Client: The target is a bacterial RNA-binding protein: MDKIKDIVNDVMGDWAVKREGAGPEAPSAWLKKVLTKKELAHIRFNYFKKGVLGVWVDSSSWLYAFNLKKPDLLEKLRKVAGGIQDIRFRIGVTK
The starting nanobody, numbered sequentially, is: QVQLQESGGGLVQAGGSLRLSCAASGYTDSIYAMGWYRQAPGKEREFVAAIIMDGITMYADSVKGRFTISRDNAKNTVYLQMNSLKPEDTAVYYCAAGLAGPEYYMYWGQGTQVTVSS

Consultant: All structures and binding outcomes here come from prediction rather than measurement.

Client: How does D54V+G98S fare?

Consultant: It ranks far worse than the start, with no reliable binding mode. The binder's Asp54, in CDR2, hydrogen-bonds to target Ser61, which a valine side chain cannot do. Gly98, in CDR3, only grazes target Leu68. Either replacement could be responsible.

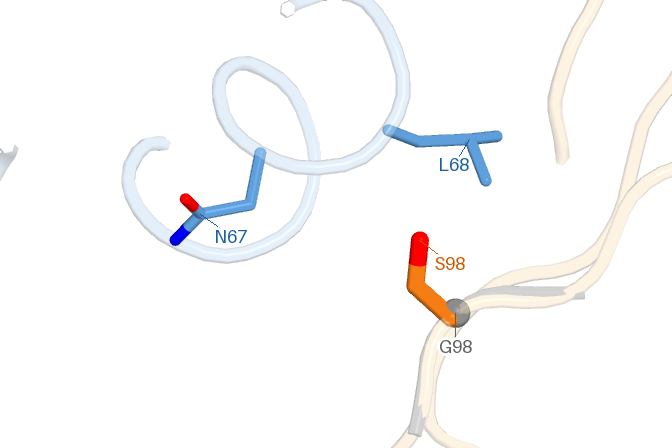
G98S overlaid on the starting pose near target Asn67 and Leu68, with the old residue gray, the new orange and the target blue. The close-ups each come from a single predicted structure, whose polar contacts are dashed; the text follows the consensus of the predictions, so the two can differ.

Client: What about Y32N+I52P?

Consultant: Predicted binding is greatly reduced, and the pose becomes uncertain. Tyr32 in CDR1 lies against target Tyr64 and Asn67, and Ile52 in CDR2 against Tyr64 and Ala65. Both replacements offer less nonpolar surface, and proline may distort CDR2.

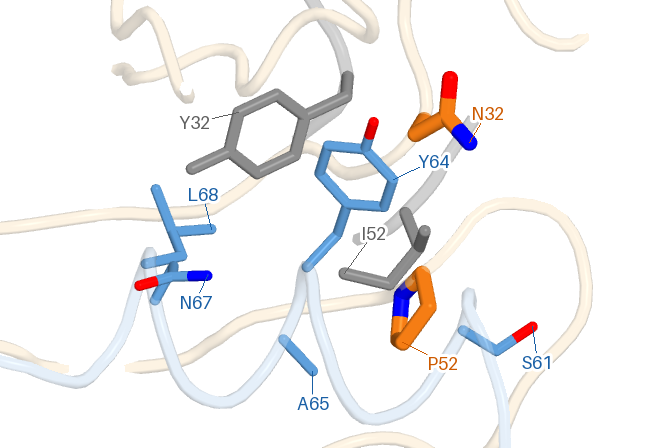
I52P and Y32N near target Tyr64, Ala65 and Asn67.

Client: And Y32F+D54T+Y104R?

Consultant: This mutant comes out far behind in the prediction, with no dependable placement. Phenylalanine keeps Tyr32's ring, but threonine drops Asp54's charge, and arginine replaces a CDR3 ring that rests on target Asn67.

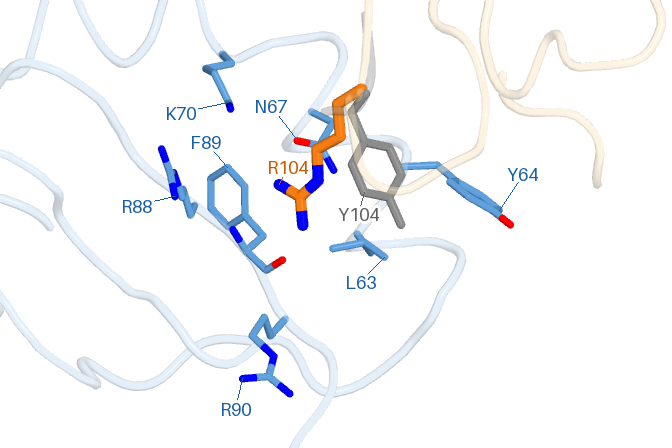
Y104R overlaid on the starting pose near target Leu63, Tyr64 and Asn67.

Client: What does I52M+E103P+M106I do?

Consultant: It ranks far better and becomes the current lead. Met52 keeps target Ala65 but releases Tyr64. In CDR3, Ile106 covers target Leu68 and Pro71 as methionine did, while position 103 has no stable contact before or after. New hydrogen bonds join framework Tyr37 to the backbone of target Lys69, and the binder's Thr57 backbone to target Lys38. Stiffer proline and isoleucine may seat the binder better, though no single replacement can take credit.

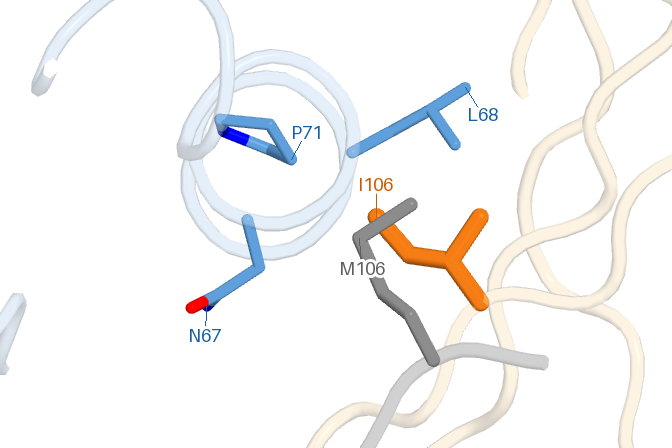
M106I beside target Asn67, Leu68 and Pro71.

Client: From that lead, what about D54S+A97P+Y104S?

Consultant: It is predicted to be strongly deleterious, leaving the docking unresolved. The lead's Tyr104 spans target Leu63, Tyr64 and Asn67, too much for serine to cover. Ser54 may not reach target Ser61, and proline constrains CDR3 where Ala97 skims target Leu68.

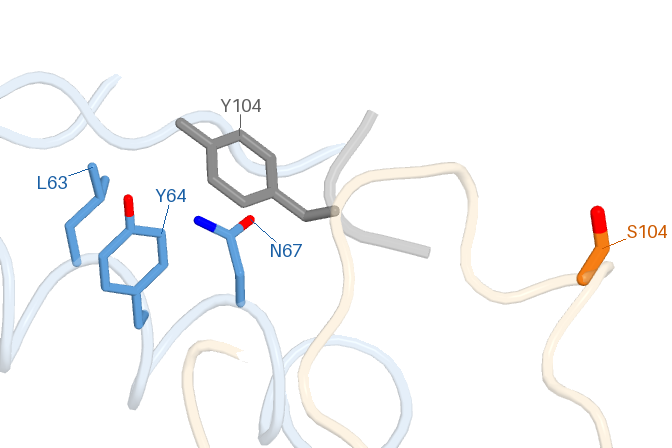
Y104S overlaid on the lead's pose near target Leu63, Tyr64 and Asn67.

Client: How about I56R+I106V?

Consultant: The pair is predicted to weaken binding sharply, and no convincing complex forms. Arginine brings charge where CDR2's Ile56 meets target Trp62, while valine trims a carbon from the contact with target Leu68 and Pro71. Both plausibly erode hydrophobic packing.

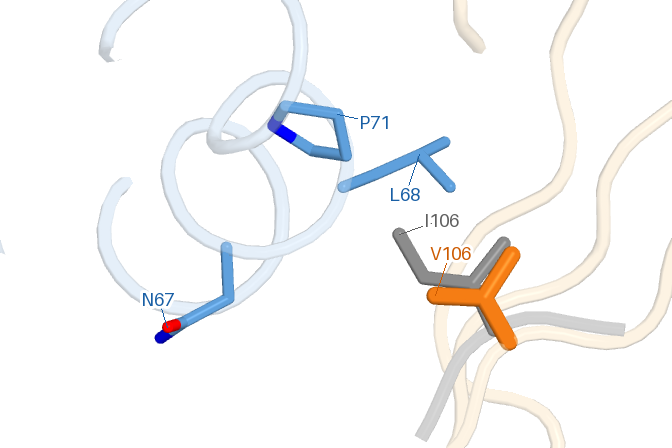
I106V overlaid on the lead's pose near target Leu68 and Pro71.

Client: And M34D+G35N+Y59W?

Consultant: It ranks far worse, without a trustworthy pose. Met34 and Gly35 in CDR1 only brush target Leu68, as Tyr59 in CDR2 does target Thr36, so contacts explain little. Position 34 usually faces the nanobody's core, where aspartate could destabilize the fold.

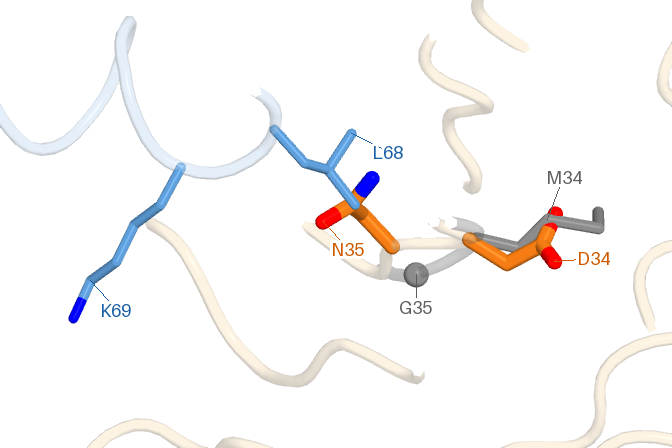
G35N and M34D overlaid on the lead's pose near target Leu68 and Lys69.

Client: What happens with I56N+M58R+A100L?

Consultant: Predicted binding is much reduced, with no settled orientation. CDR2's Met58 nestles among target Glu39, Trp62, Ala65, Phe66 and Lys69, where arginine might pair with the glutamate but repel the lysine. Asparagine makes Ile56's contact with Trp62 polar, and leucine adds bulk where CDR3's Ala100 meets target Tyr64.

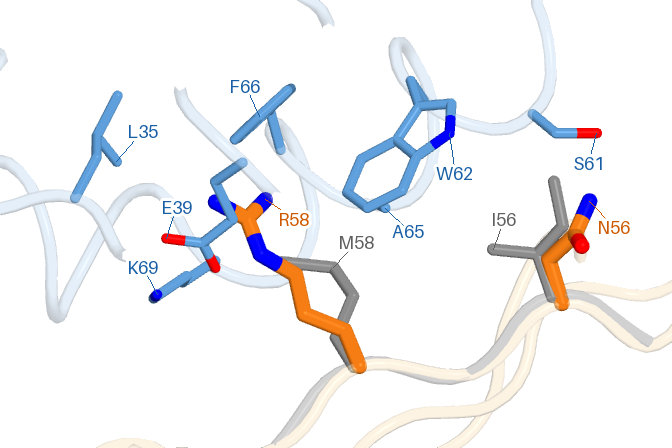
M58R and I56N overlaid on the lead's pose near target Glu39, Trp62 and Lys69.

Client: Y32I+G35P+Y104R?

Consultant: It falls far behind in the prediction and cannot be placed reliably. The binder gives up rings at 32 and 104, both touching target Tyr64, and proline may strain the strand at 35.

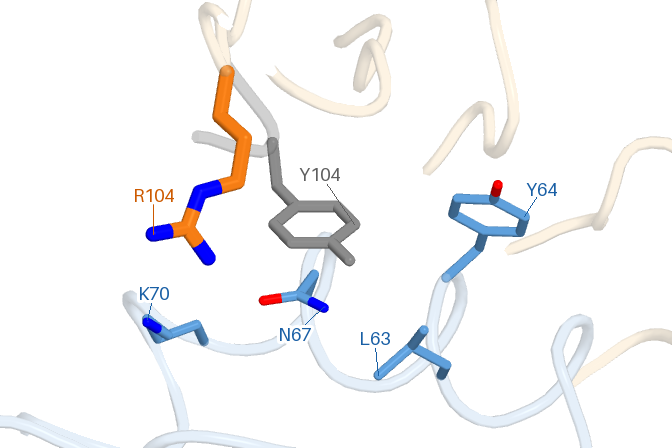
Y104R overlaid on the lead's pose near target Leu63, Tyr64 and Asn67.

Client: What about Y32L+M58L+Y104N?

Consultant: This ranks far worse, its pose in doubt. Both leucines stay hydrophobic but change shape beside target Tyr64 and Trp62, respectively. Asparagine probably cannot match Tyr104's broad contact with the target helix.

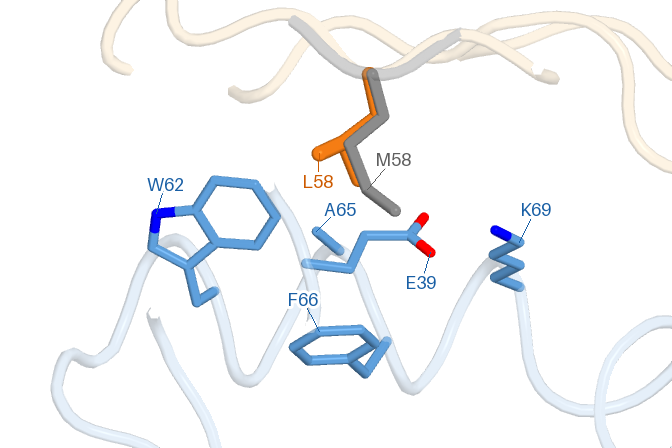
M58L overlaid on the lead's pose near target Glu39, Trp62 and Ala65.

Client: And Y32F+A100S+Y104H?

Consultant: It is predicted to be highly deleterious, with no credible docking. These mild replacements all border target Tyr64: one hydroxyl goes, another arrives, and the ring at 104 becomes smaller and more polar. Together they may disturb that packing.

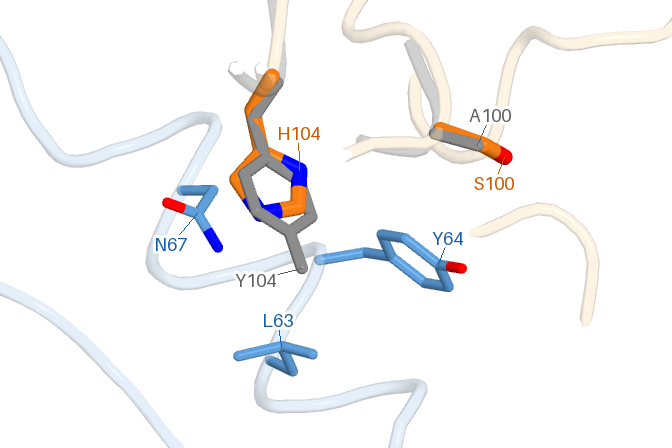
Y104H and A100S overlaid on the lead's pose near target Leu63, Tyr64 and Asn67.

Client: How does A100R+G101R compare?

Consultant: Predicted binding is improved, making this the current lead. Arg100 still leans on target Tyr64 and adds a backbone hydrogen bond with it, while the binder's Met52 gains contact with that tyrosine too. Gly101 grazed it, but Arg101 has no lasting target contact. Neither arginine forms a salt bridge, so a better fit around Tyr64 seems likelier than charge pairing.

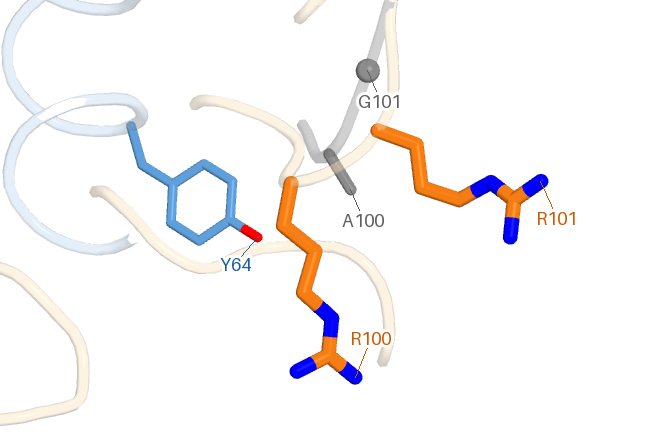
A100R and G101R beside target Tyr64.

Client: From there, what does D54H+R100G do?

Consultant: It ranks worse. His54 loses the hydrogen bond to target Ser61, and Gly100 loses both the bond and the close packing with target Tyr64. The binder's Tyr32 and Met58 also slip from target Ser61 and Lys69, respectively, suggesting wider loosening.

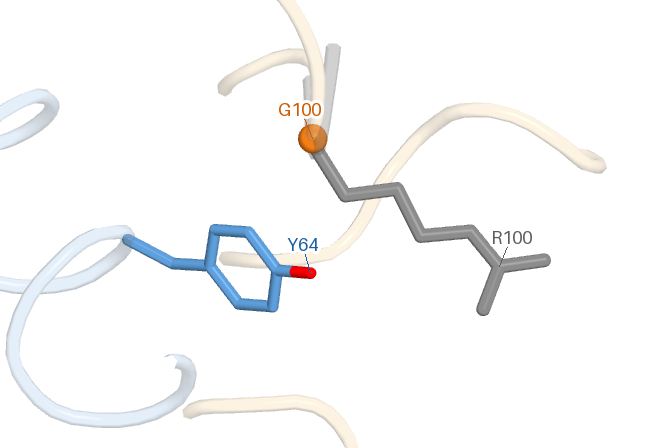
R100G beside target Tyr64.

Client: And I56T+M58L+G98V?

Consultant: This mutant comes out behind in the prediction. Smaller, more polar Thr56 leaves target Trp62, and Leu58 keeps only Trp62, giving up Glu39, Ala65 and Lys69. Val98 gains target Leu68, but the binder's Ala33 loses it and Met52 loses target Tyr64.

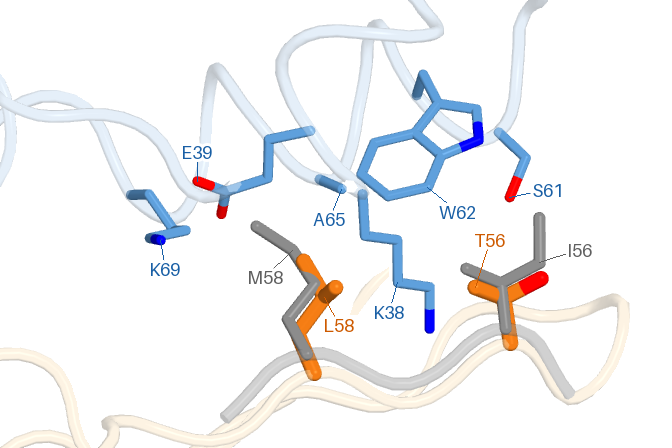
M58L and I56T near target Glu39, Ser61, Trp62 and Lys69.

Client: What about M58L+R101N?

Consultant: It is predicted to weaken binding considerably. Leu58 again holds only target Trp62, the binder's Tyr37 loses target Pro71, and Met52 loses target Tyr64. Neither arginine nor asparagine at 101 steadily touches the target, so any effect there is presumably indirect.

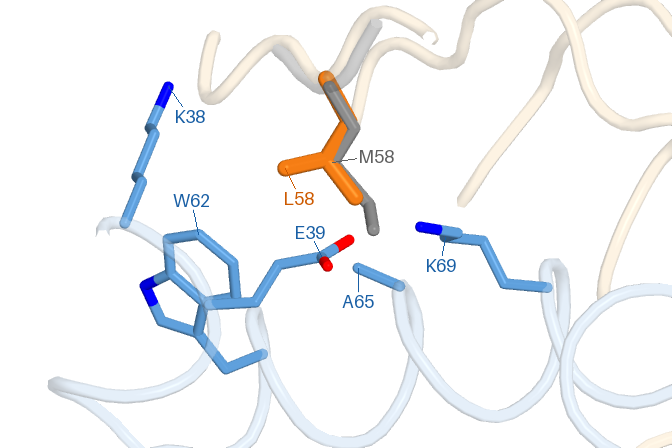
M58L near target Glu39, Trp62, Ala65 and Lys69.

Client: And Y32G+M58L?

Consultant: It is predicted to be roughly neutral, so the lead stays. Glycine removes Tyr32's packing on target Ser61 and Tyr64 and its hydrogen bond to Ser61. The binder's Met52 shifts from Tyr64 to Ser61, Leu58 touches target Lys38 and Trp62, and Ile56 loses Trp62. Repacking may compensate, so leucine at 58 need not always cost.

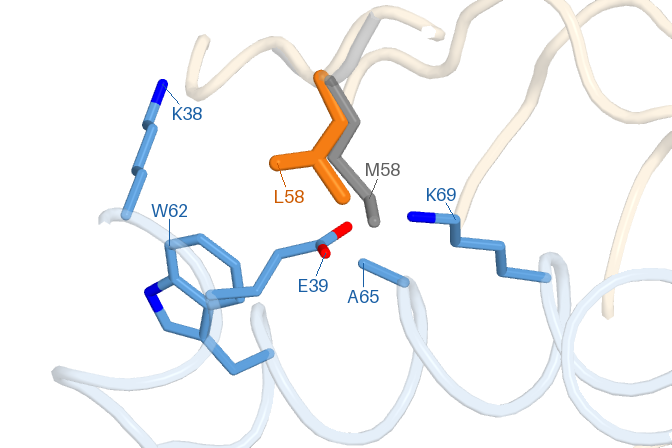
M58L near target Lys38, Trp62 and Ala65.

Client: How about Y32G+G98V+P102R?

Consultant: Predicted binding is essentially unchanged. Gly32 hardly reaches target Tyr64, but Val98 now meets Tyr64, Asn67 and Leu68, perhaps filling in. The binder's Met52 trades Tyr64 for target Ser61 and Trp62, while Ala33 loses Leu68 and Met58 loses target Ala65. Position 102 has no persistent contact either way.

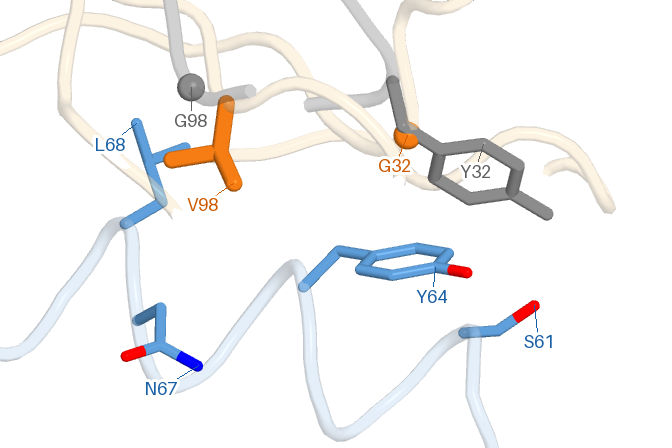
G98V and Y32G near target Ser61, Tyr64, Asn67 and Leu68.

Client: Which design is best overall?

Consultant: The one carrying I52M+A100R+G101R+E103P+M106I, which ranks far better than the start and has a confidently predicted interface: QVQLQESGGGLVQAGGSLRLSCAASGYTDSIYAMGWYRQAPGKEREFVAAIMMDGITMYADSVKGRFTISRDNAKNTVYLQMNSLKPEDTAVYYCAAGLRRPPYYIYWGQGTQVTVSS

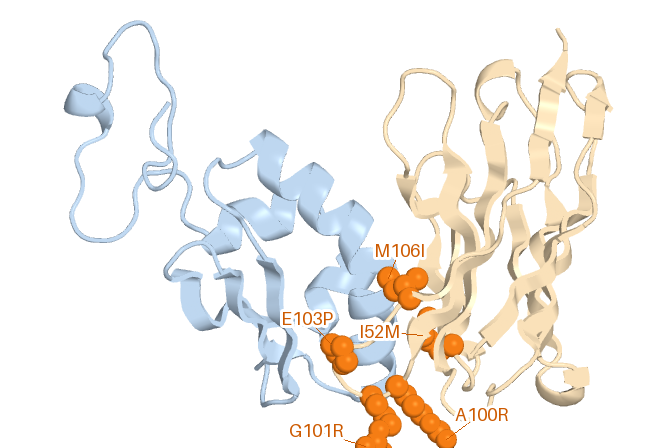
The final complex, with the target pale blue, the binder pale orange and side chains differing from the start as orange spheres.

Client: What does this target want from a binder?

Consultant: The predictions favor nonpolar cover along its helical surface from Ser61 to Pro71. That means Ile56 and flexible Met58 on target Trp62, Met52 on Tyr64 and Ala65, aromatic Tyr104 across Leu63, Tyr64 and Asn67, and Ala33 and Ile106 on Leu68.

They also favor polar anchors: Asp54 to target Ser61, backbone hydrogen bonds from Thr57 to Lys38 and from Arg100 to Tyr64, and Tyr37 to the backbone of Leu68 and Lys69. Framework Phe47 lies against target Lys69 and Asp72, and Glu44 pairs with target Lys79 despite nearby Glu75.

Avoid replacing Asp54 or Tyr104, putting polar residues at 56, or disturbing positions 34 and 35. Every such mutant ranks worse, though always with other replacements present. Tyr32 appears more negotiable, since glycine is tolerated in two combinations where neighboring side chains repack.